User: The target is a bacterial winged helix-turn-helix domain-containing protein.

Target sequence: MTDTIGQSAGKIWQFLNDNGATSVSKISTETGLNKNDVQRALGWLAREDKISIELKNGRTESISLIE

Starting minibinder: SPPLPSSDDDIERKIKKVEKALKEAAEANGIKLQLIYPFVNWYAQSLEDGEEVTVDDFMSFVKESAKEVGGITDAQIKALEKAIKAVL

Predicted complex (target, then binder):
């Protein structure tokens, strides 16, 4: 079953709410979302100013909820 | 890491070039940086999975993501494409 971008974003939001700041790798593993779905959903959350993405060397160091 | 078409040093070098190129293009063209970071991460994950990423592959993801997410104009997408072509 393929989630919509909104459904994927909701899963990631809920994971961050329950667990605090975390890596993309942990999000992927714990939500079961594939690479494309994770990254599109992160874009959606970033567009809505719901998350902050911190990069190091082109890789996500931390994703956290804003507020 | 497992043996790949490129070494680990090559993969890191490629990711850094793409990160720099996309950040510079975003800054020059008024694109919110938080919107391009998923593109950088998508590229990085693809290389770490052992995939070869063409300009067409990368732009297919970028265009489809931008269509669903919003916040990036067609002109801005063209600027990102130019940056990607310059480093891939």
């Amino acid at each position: 079953m393929t989630d919509t971008i909104g459904q994927s974003a909701g899963k990631i939001w809920q994971f961050l709410n329950d667990n605090g700041a975390t890596s993309v790798s942990k999000i992927s593993t714990e939500t079961g979302l594939n690479k494309n779905d994770v990254q599109r959903a992160l874009g959606w959350l970033a567009r809505e100013d719901k998350i902050s993405i911190e990069l190091k060397n082109g890789r996500t160091e931390s994703i956290s909820l804003i507020e | 890491s497992p043996p790949l078409p490129s070494s680990d040093d090559d993969i890191e070098r490629k990711i850094k070039k793409v990160e720099k190129a996309l950040k510079e293009a975003a800054e020059a063209n008024g694109i919110k940086l938080q919107l391009i970071y998923p593109f950088v991460n998508w590229y990085a994950q693809s290389l770490e999975d052992g995939e070869e990423v063409t300009v067409d592959d990368f732009m297919s993801f970028v265009k489809e993501s931008a269509k669903e997410v919003g916040g990036i104009t067609d002109a801005q997408i063209k600027a990102l494409e130019k940056a990607i072509k310059a480093v891939l």

Model: All structures and binding effects here are computed, not measured.

User: Binder Lys16 touches target Asn57, while binder Pro3 and Asp10 lack stable target contacts. Is p.Pro3Phe with p.Asp10Glu and p.Lys16Met an upgrade?

Model: Yes, a predicted upgrade, and this variant becomes the parent sequence. Met16 still touches target Asn57 and the other two remain unengaged, so contacts don't explain the gain.

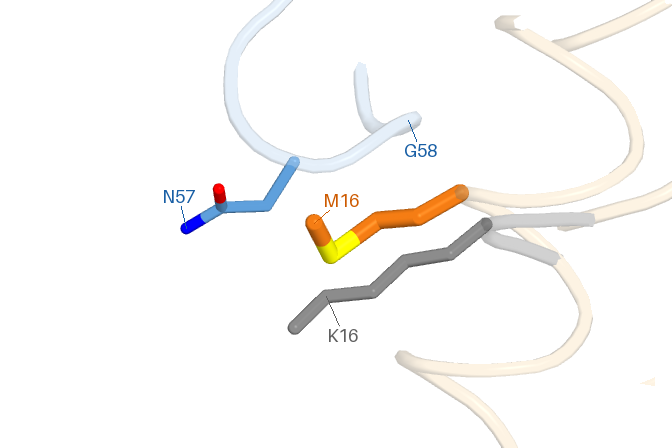
p.Lys16Met (old side chain gray, new orange) with target Asn57 and Gly58 (blue). The close-ups each come from a single predicted structure, whose polar contacts are dashed; the text goes by what most predictions agree on, which may be fewer bonds.

User: Binder Asp8 grazes target Arg59, Trp42 meets target Lys35, Asn36 and Gln39, and Phe61 meets target Asn36, Gln39 and Arg40. Would p.Asp8Met, p.Trp42Ser and p.Phe61Trp loosen the hold?

Model: Yes, the modelled hold loosens greatly. Met8 and Ser42 make no lasting contact, and Trp61 loses target Asn36. Serine is probably too small to cover this helix.

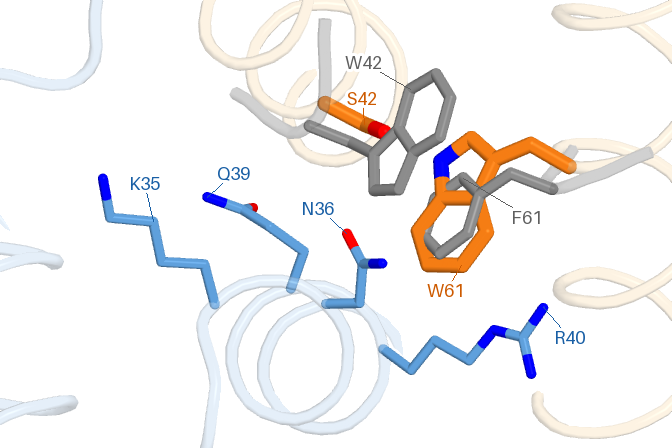
p.Phe61Trp and p.Trp42Ser with target Lys35, Asn36, Gln39 and Arg40.

User: Binder Met16 touches target Asn57, Gln45 hydrogen-bonds to target Gln39, and Val69 covers target Gly43, Trp44 and Arg47. Are p.Met16Lys, p.Gln45Asn and p.Val69Phe bad news?

Model: Yes, for predicted binding. Lys16 shifts to target Gly58 and Phe69 toward target Arg40. Asn45 loses the hydrogen bond, perhaps through its shorter reach.

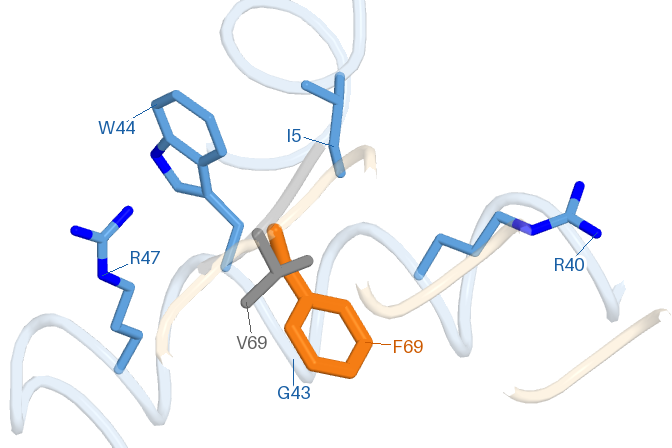
p.Val69Phe with target Arg40, Gly43 and Trp44.

User: Binder Tyr37 lies against target Ile53 and Leu55, Trp42 against target Lys35, Asn36 and Gln39, and Ser65 against target Arg40. Do p.Tyr37Val, p.Trp42Asn and p.Ser65Gln improve on the parent sequence?

Model: No, they are a large predicted downgrade. Val37 and Gln65 keep their partners, but Asn42 retains only a hydrogen bond to target Asn36, suggesting that tryptophan's broad ring matters.

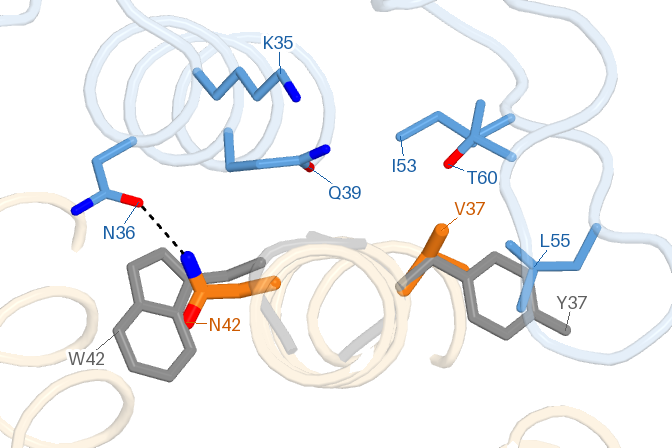
p.Trp42Asn and p.Tyr37Val with target Asn36, Ile53 and Leu55.

User: Binder Met16 touches target Asn57, Gln45 meets target Lys35 and Gln39, and Lys63 has no regular partner. Would p.Met16Arg, p.Gln45Leu and p.Lys63Arg weaken the grip?

Model: Yes, the computed grip weakens sharply. Leu45 keeps only target Lys35, and Arg16 skims target Gly58. Binder Glu19 and Val40 lose that glycine, so a disturbed loop fit may contribute.

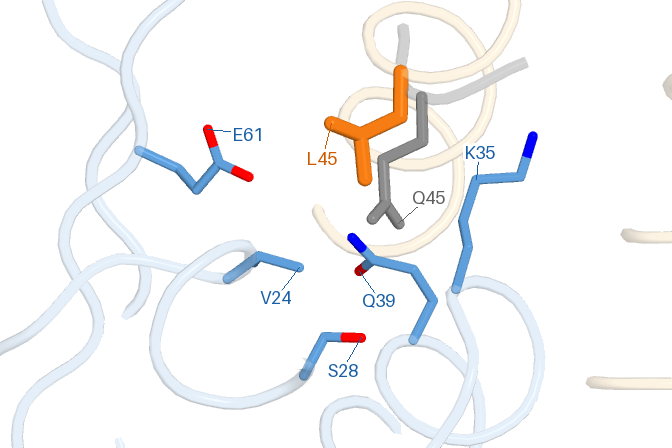
p.Gln45Leu with target Lys35 and Gln39.

User: Binder Glu48 forms a salt bridge with target Arg59. Does p.Glu48Asp hurt?

Model: No, it is predicted to be roughly neutral. Asp48 keeps the bridge, so a shorter acid apparently suffices.

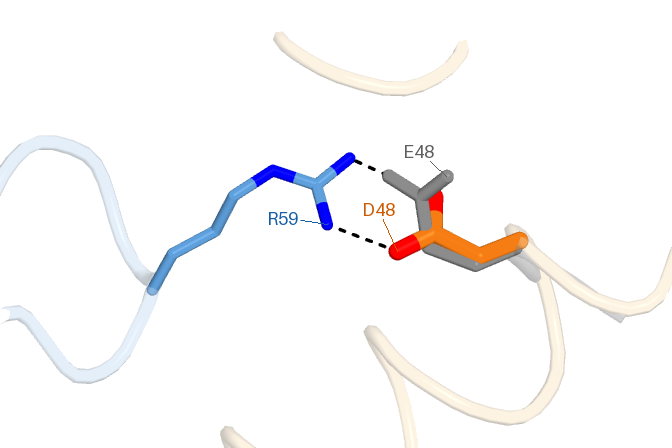
p.Glu48Asp with target Arg59.

User: Binder Gln45 meets target Lys35 and Gln39, Glu48 pairs with target Arg59, and Val69 covers target Gly43, Trp44 and Arg47. Are p.Gln45Arg, p.Glu48Trp and p.Val69Arg a step up?

Model: No, predicted binding drops steeply. Trp48 rests on target Arg59 without a salt bridge, Arg45 loses target Gln39, and Arg69 loses target Arg47. Added positive charge probably suits this basic surface poorly.

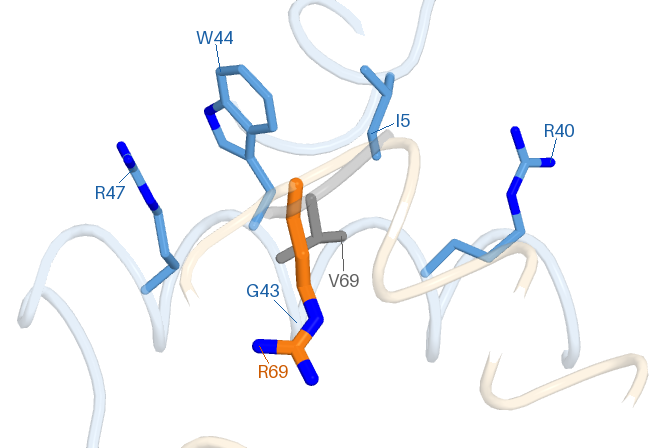
p.Val69Arg with target Gly43, Trp44 and Arg47.

User: Binder Met16 touches target Asn57, Val40 touches target Leu55 and Gly58, and Glu48 pairs with target Arg59. Would p.Met16Gln, p.Val40Trp and p.Glu48Gln loosen the hold?

Model: Yes, severely, in the prediction. Gln16 disengages and Gln48 loses the salt bridge. Trp40 keeps its partners but may crowd the loop, since binder Glu19 loses its hydrogen bond there.

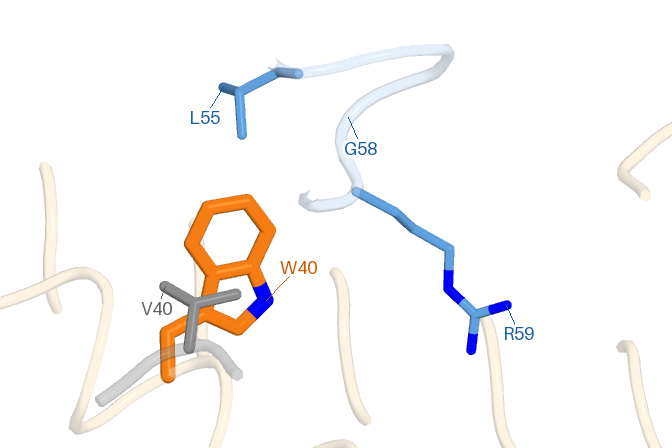
p.Val40Trp with target Leu55, Gly58 and Arg59.

User: Binder Met16 touches target Asn57, while Phe61 and Val69 line the target helix from Asn36 to Arg47. Are p.Met16Tyr, p.Phe61Trp and p.Val69Phe bad news?

Model: No, neither good nor bad for modelled binding. Tyr16 disengages and Trp61 loses target Gln39, while Phe69 adds target Ile5 and Arg40. Gains and losses may cancel.

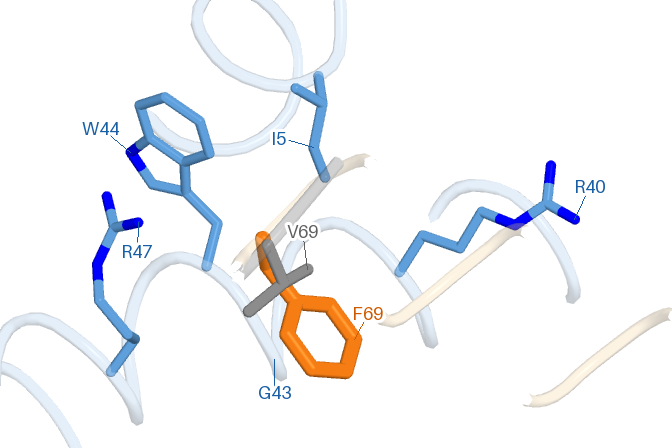
p.Val69Phe with target Ile5, Arg40 and Trp44.

User: Binder Lys32 bonds to target Asp49 and the Ala46 backbone. Binder Glu64 and Glu68 graze the area around target Arg40. Are p.Lys32Tyr, p.Glu64Asp and p.Glu68Trp an upgrade?

Model: No, a predicted downgrade. Asp64 bridges to target Arg40 and Trp68 stays peripheral. Tyr32 only hydrogen-bonds to target Asp49, so losing lysine's charge and backbone bond may be the cost.

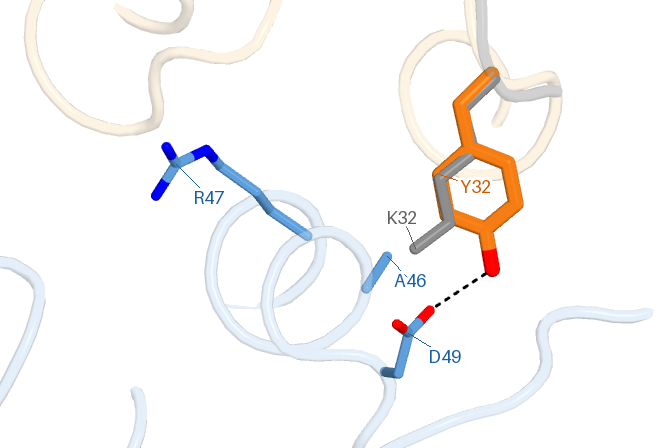
p.Lys32Tyr with target Ala46, Arg47 and Asp49.

User: Binder Val40 touches target Leu55 and Gly58, while Trp42 and Val69 sit at opposite ends of the target's Lys35–Arg47 helix. Would p.Val40Thr, p.Trp42Gln and p.Val69Trp slacken the grip?

Model: Yes, the expected grip slackens. Trp69 gains a hydrogen bond to the target Arg40 backbone, but Thr40 and Gln42 make only glancing contacts. Lost packing probably outweighs the new bond.

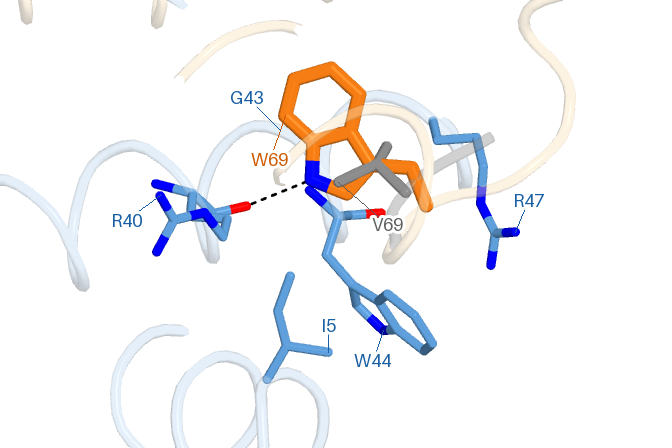
p.Val69Trp with target Arg40, Gly43 and Trp44.

User: Binder Glu19 and Gln34 hydrogen-bond to the target backbone at Gly58 and Ile53 respectively, and Glu68 grazes target Ile5, Arg40 and Trp44. Are p.Glu19Tyr, p.Gln34Tyr and p.Glu68Phe harmful?

Model: Yes, predicted binding is far worse. The binder cannot be placed reliably, so there are no trustworthy contacts to explain why.

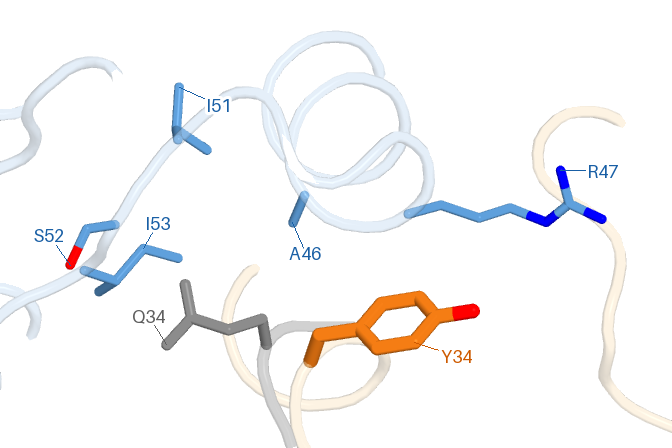
p.Gln34Tyr with target Ser52 and Ile53.

User: Binder Glu19, Gln45 and Ser46 hydrogen-bond to target Gly58, Gln39 and Lys35 respectively. Do p.Glu19Lys, p.Gln45Glu and p.Ser46Lys beat the parent sequence?

Model: No, they are a major computed downgrade. Glu45 preserves its contacts, but Lys19 loses target Gly58 and Lys46 switches to target Asn36. Binder Glu51 also loses target Lys35. The added lysines are plausible culprits near basic target residues.

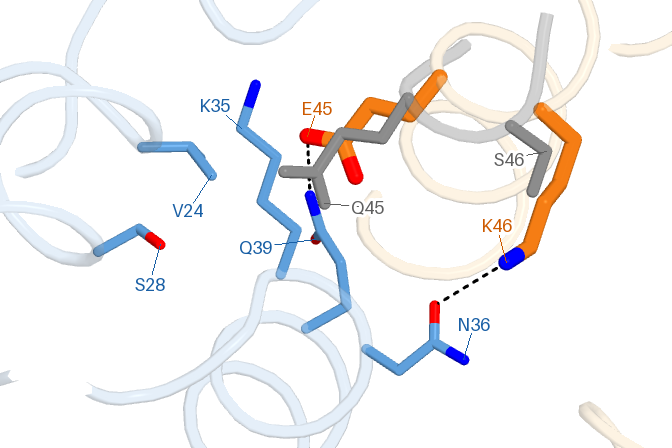
p.Gln45Glu and p.Ser46Lys with target Lys35, Asn36 and Gln39.

User: Binder Gln45 leans on target Lys35 and hydrogen-bonds to target Gln39. Would p.Gln45Met loosen the hold?

Model: No, the modelled hold is about unchanged. Met45 nestles against both, suggesting the hydrogen bond is dispensable.

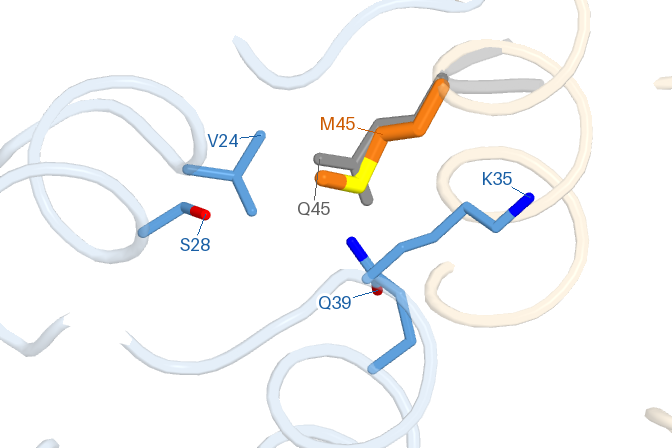
p.Gln45Met with target Lys35 and Gln39.

User: Binder Val40 touches target Leu55 and Gly58. Is p.Val40Asn bad news?

Model: No, it's good news for predicted binding, and this variant becomes the parent sequence. Asn40 keeps target Leu55, binder Asn41 bonds to the target Thr60 backbone, and binder Glu12 bridges to target Arg59. Both new bonds also appear with the neutral p.Glu48Asp, so they are at best a partial explanation.

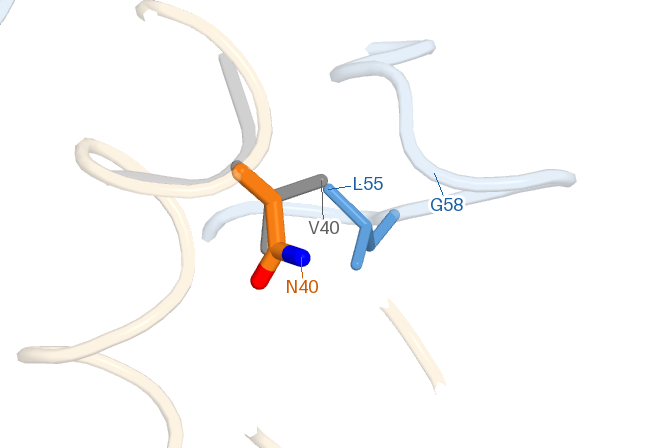
p.Val40Asn with target Leu55 and Gly58.

User: Binder Ile15 and Glu19 meet target Gly58, and Glu68 grazes target Ile5, Arg40 and Trp44. Are p.Ile15Phe, p.Glu19Asp and p.Glu68Ser an upgrade?

Model: No, a steep predicted downgrade. Phe15 moves to target Arg59 and Ser68 stays peripheral. Asp19 loses the bond to the target Gly58 backbone, probably because it is too short.

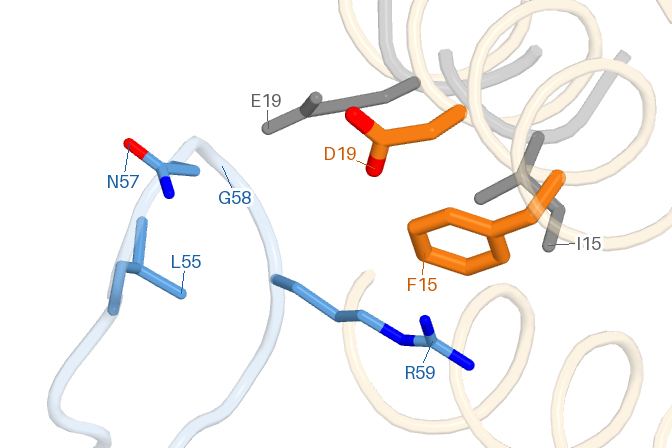
p.Glu19Asp and p.Ile15Phe with target Leu55, Gly58 and Arg59.

User: Binder Gln45 meets target Lys35 and Gln39, Phe58 has no stable target contact, and Ser65 touches target Arg40. Would p.Gln45Glu, p.Phe58Leu and p.Ser65Thr weaken the grip?

Model: No, the computed grip tightens, making this the parent sequence. Thr65 hydrogen-bonds to target Arg40, Glu45 puts negative charge beside target Lys35, and Leu58 stays unengaged. Either interaction could help, but no replacement is isolated.

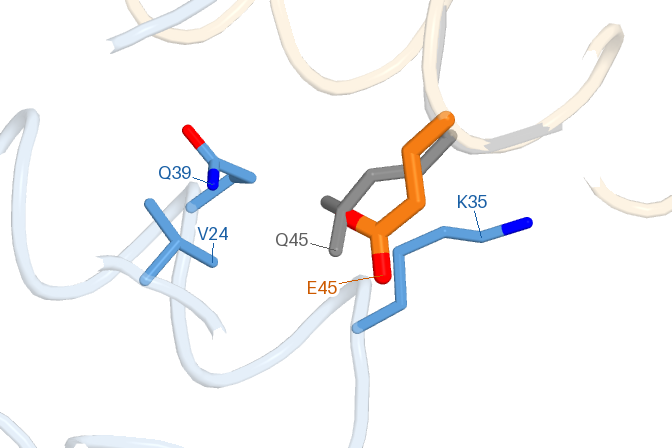
p.Gln45Glu with target Val24, Lys35 and Gln39.

User: Binder Glu12 and Glu48 pair with target Arg59, and Phe61 covers target Asn36, Gln39 and Arg40. Do p.Glu12Trp, p.Glu48Tyr and p.Phe61Gln hurt?

Model: Yes, predicted binding suffers. Trp12 touches target Asn57, Tyr48 rests on target Arg59, and Gln61 keeps only target Gln39. Losing both salt bridges and the phenylalanine's coverage likely contributes.

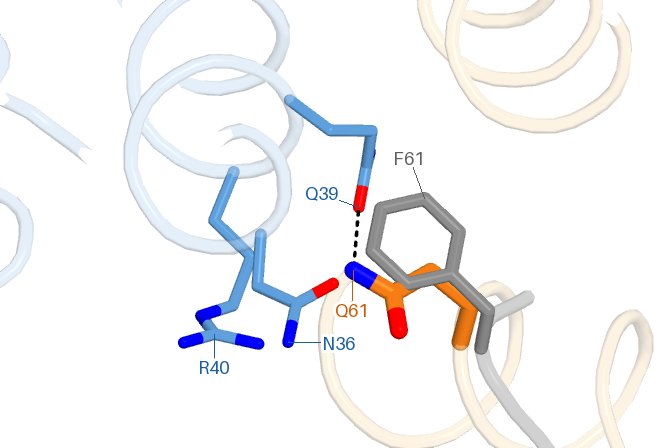
p.Phe61Gln with target Asn36, Gln39 and Arg40.

User: Binder Ile15 touches target Gly58 and Arg59, Glu19 bonds to target Gly58, and Asn40 touches target Leu55. Are p.Ile15Val, p.Glu19Asp and p.Asn40Ile a step up?

Model: No, a long step down in modelled binding. Val15 keeps only target Arg59, Asp19 skims target Gly58, and Ile40 disengages. Shortened side chains seem to lose their reach to this loop.

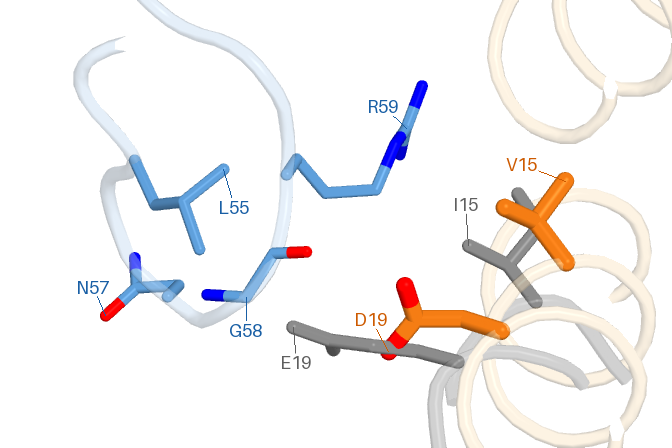
p.Ile15Val and p.Glu19Asp with target Leu55, Gly58 and Arg59.

User: Which design is best overall?

Model: The one carrying p.Pro3Phe, p.Asp10Glu, p.Lys16Met, p.Val40Asn, p.Gln45Glu, p.Phe58Leu and p.Ser65Thr. It is predicted to bind far better than the start, with a confidently modelled interface.

Final sequence: SPFLPSSDDEIERKIMKVEKALKEAAEANGIKLQLIYPFNNWYAESLEDGEEVTVDDLMSFVKETAKEVGGITDAQIKALEKAIKAVL

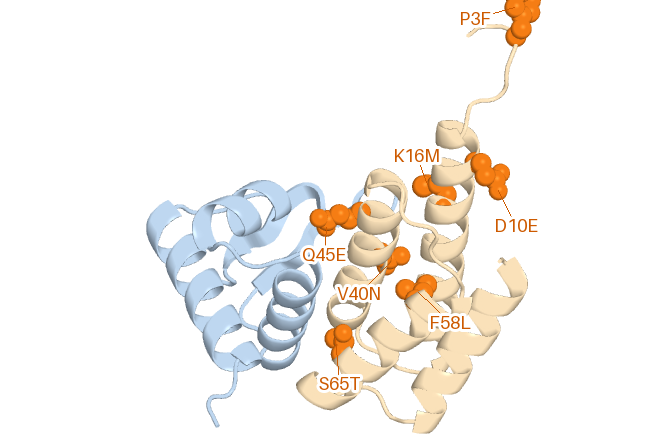
The final complex, target pale blue and binder pale orange, with changed side chains as orange spheres.

User: What does this target want from a binder?

Model: Along the target's Lys35–Arg47 helix, the predictions favor aromatic side chains at binder positions 42 and 61 and a hydrophobic one at 69. They also favor complementary charges: binder Glu12 and Glu48 at target Arg59, binder Glu45 and Glu51 near target Lys35, and binder Lys32 at target Asp49. Binder Glu64 and Thr65 both engage target Arg40.

By the target's strand and loop, they favor polar side chains long enough to reach its backbone, as binder Glu19 and Gln34 do, and asparagine over valine at binder position 40. Aspartate at binder position 48 and methionine at 45 are tolerated.

They disfavor shrinking binder Trp42, replacing binder Glu19, removing the acid at 48, and adding positive charge beside the target's basic residues, although these warnings all come from variants with several replacements.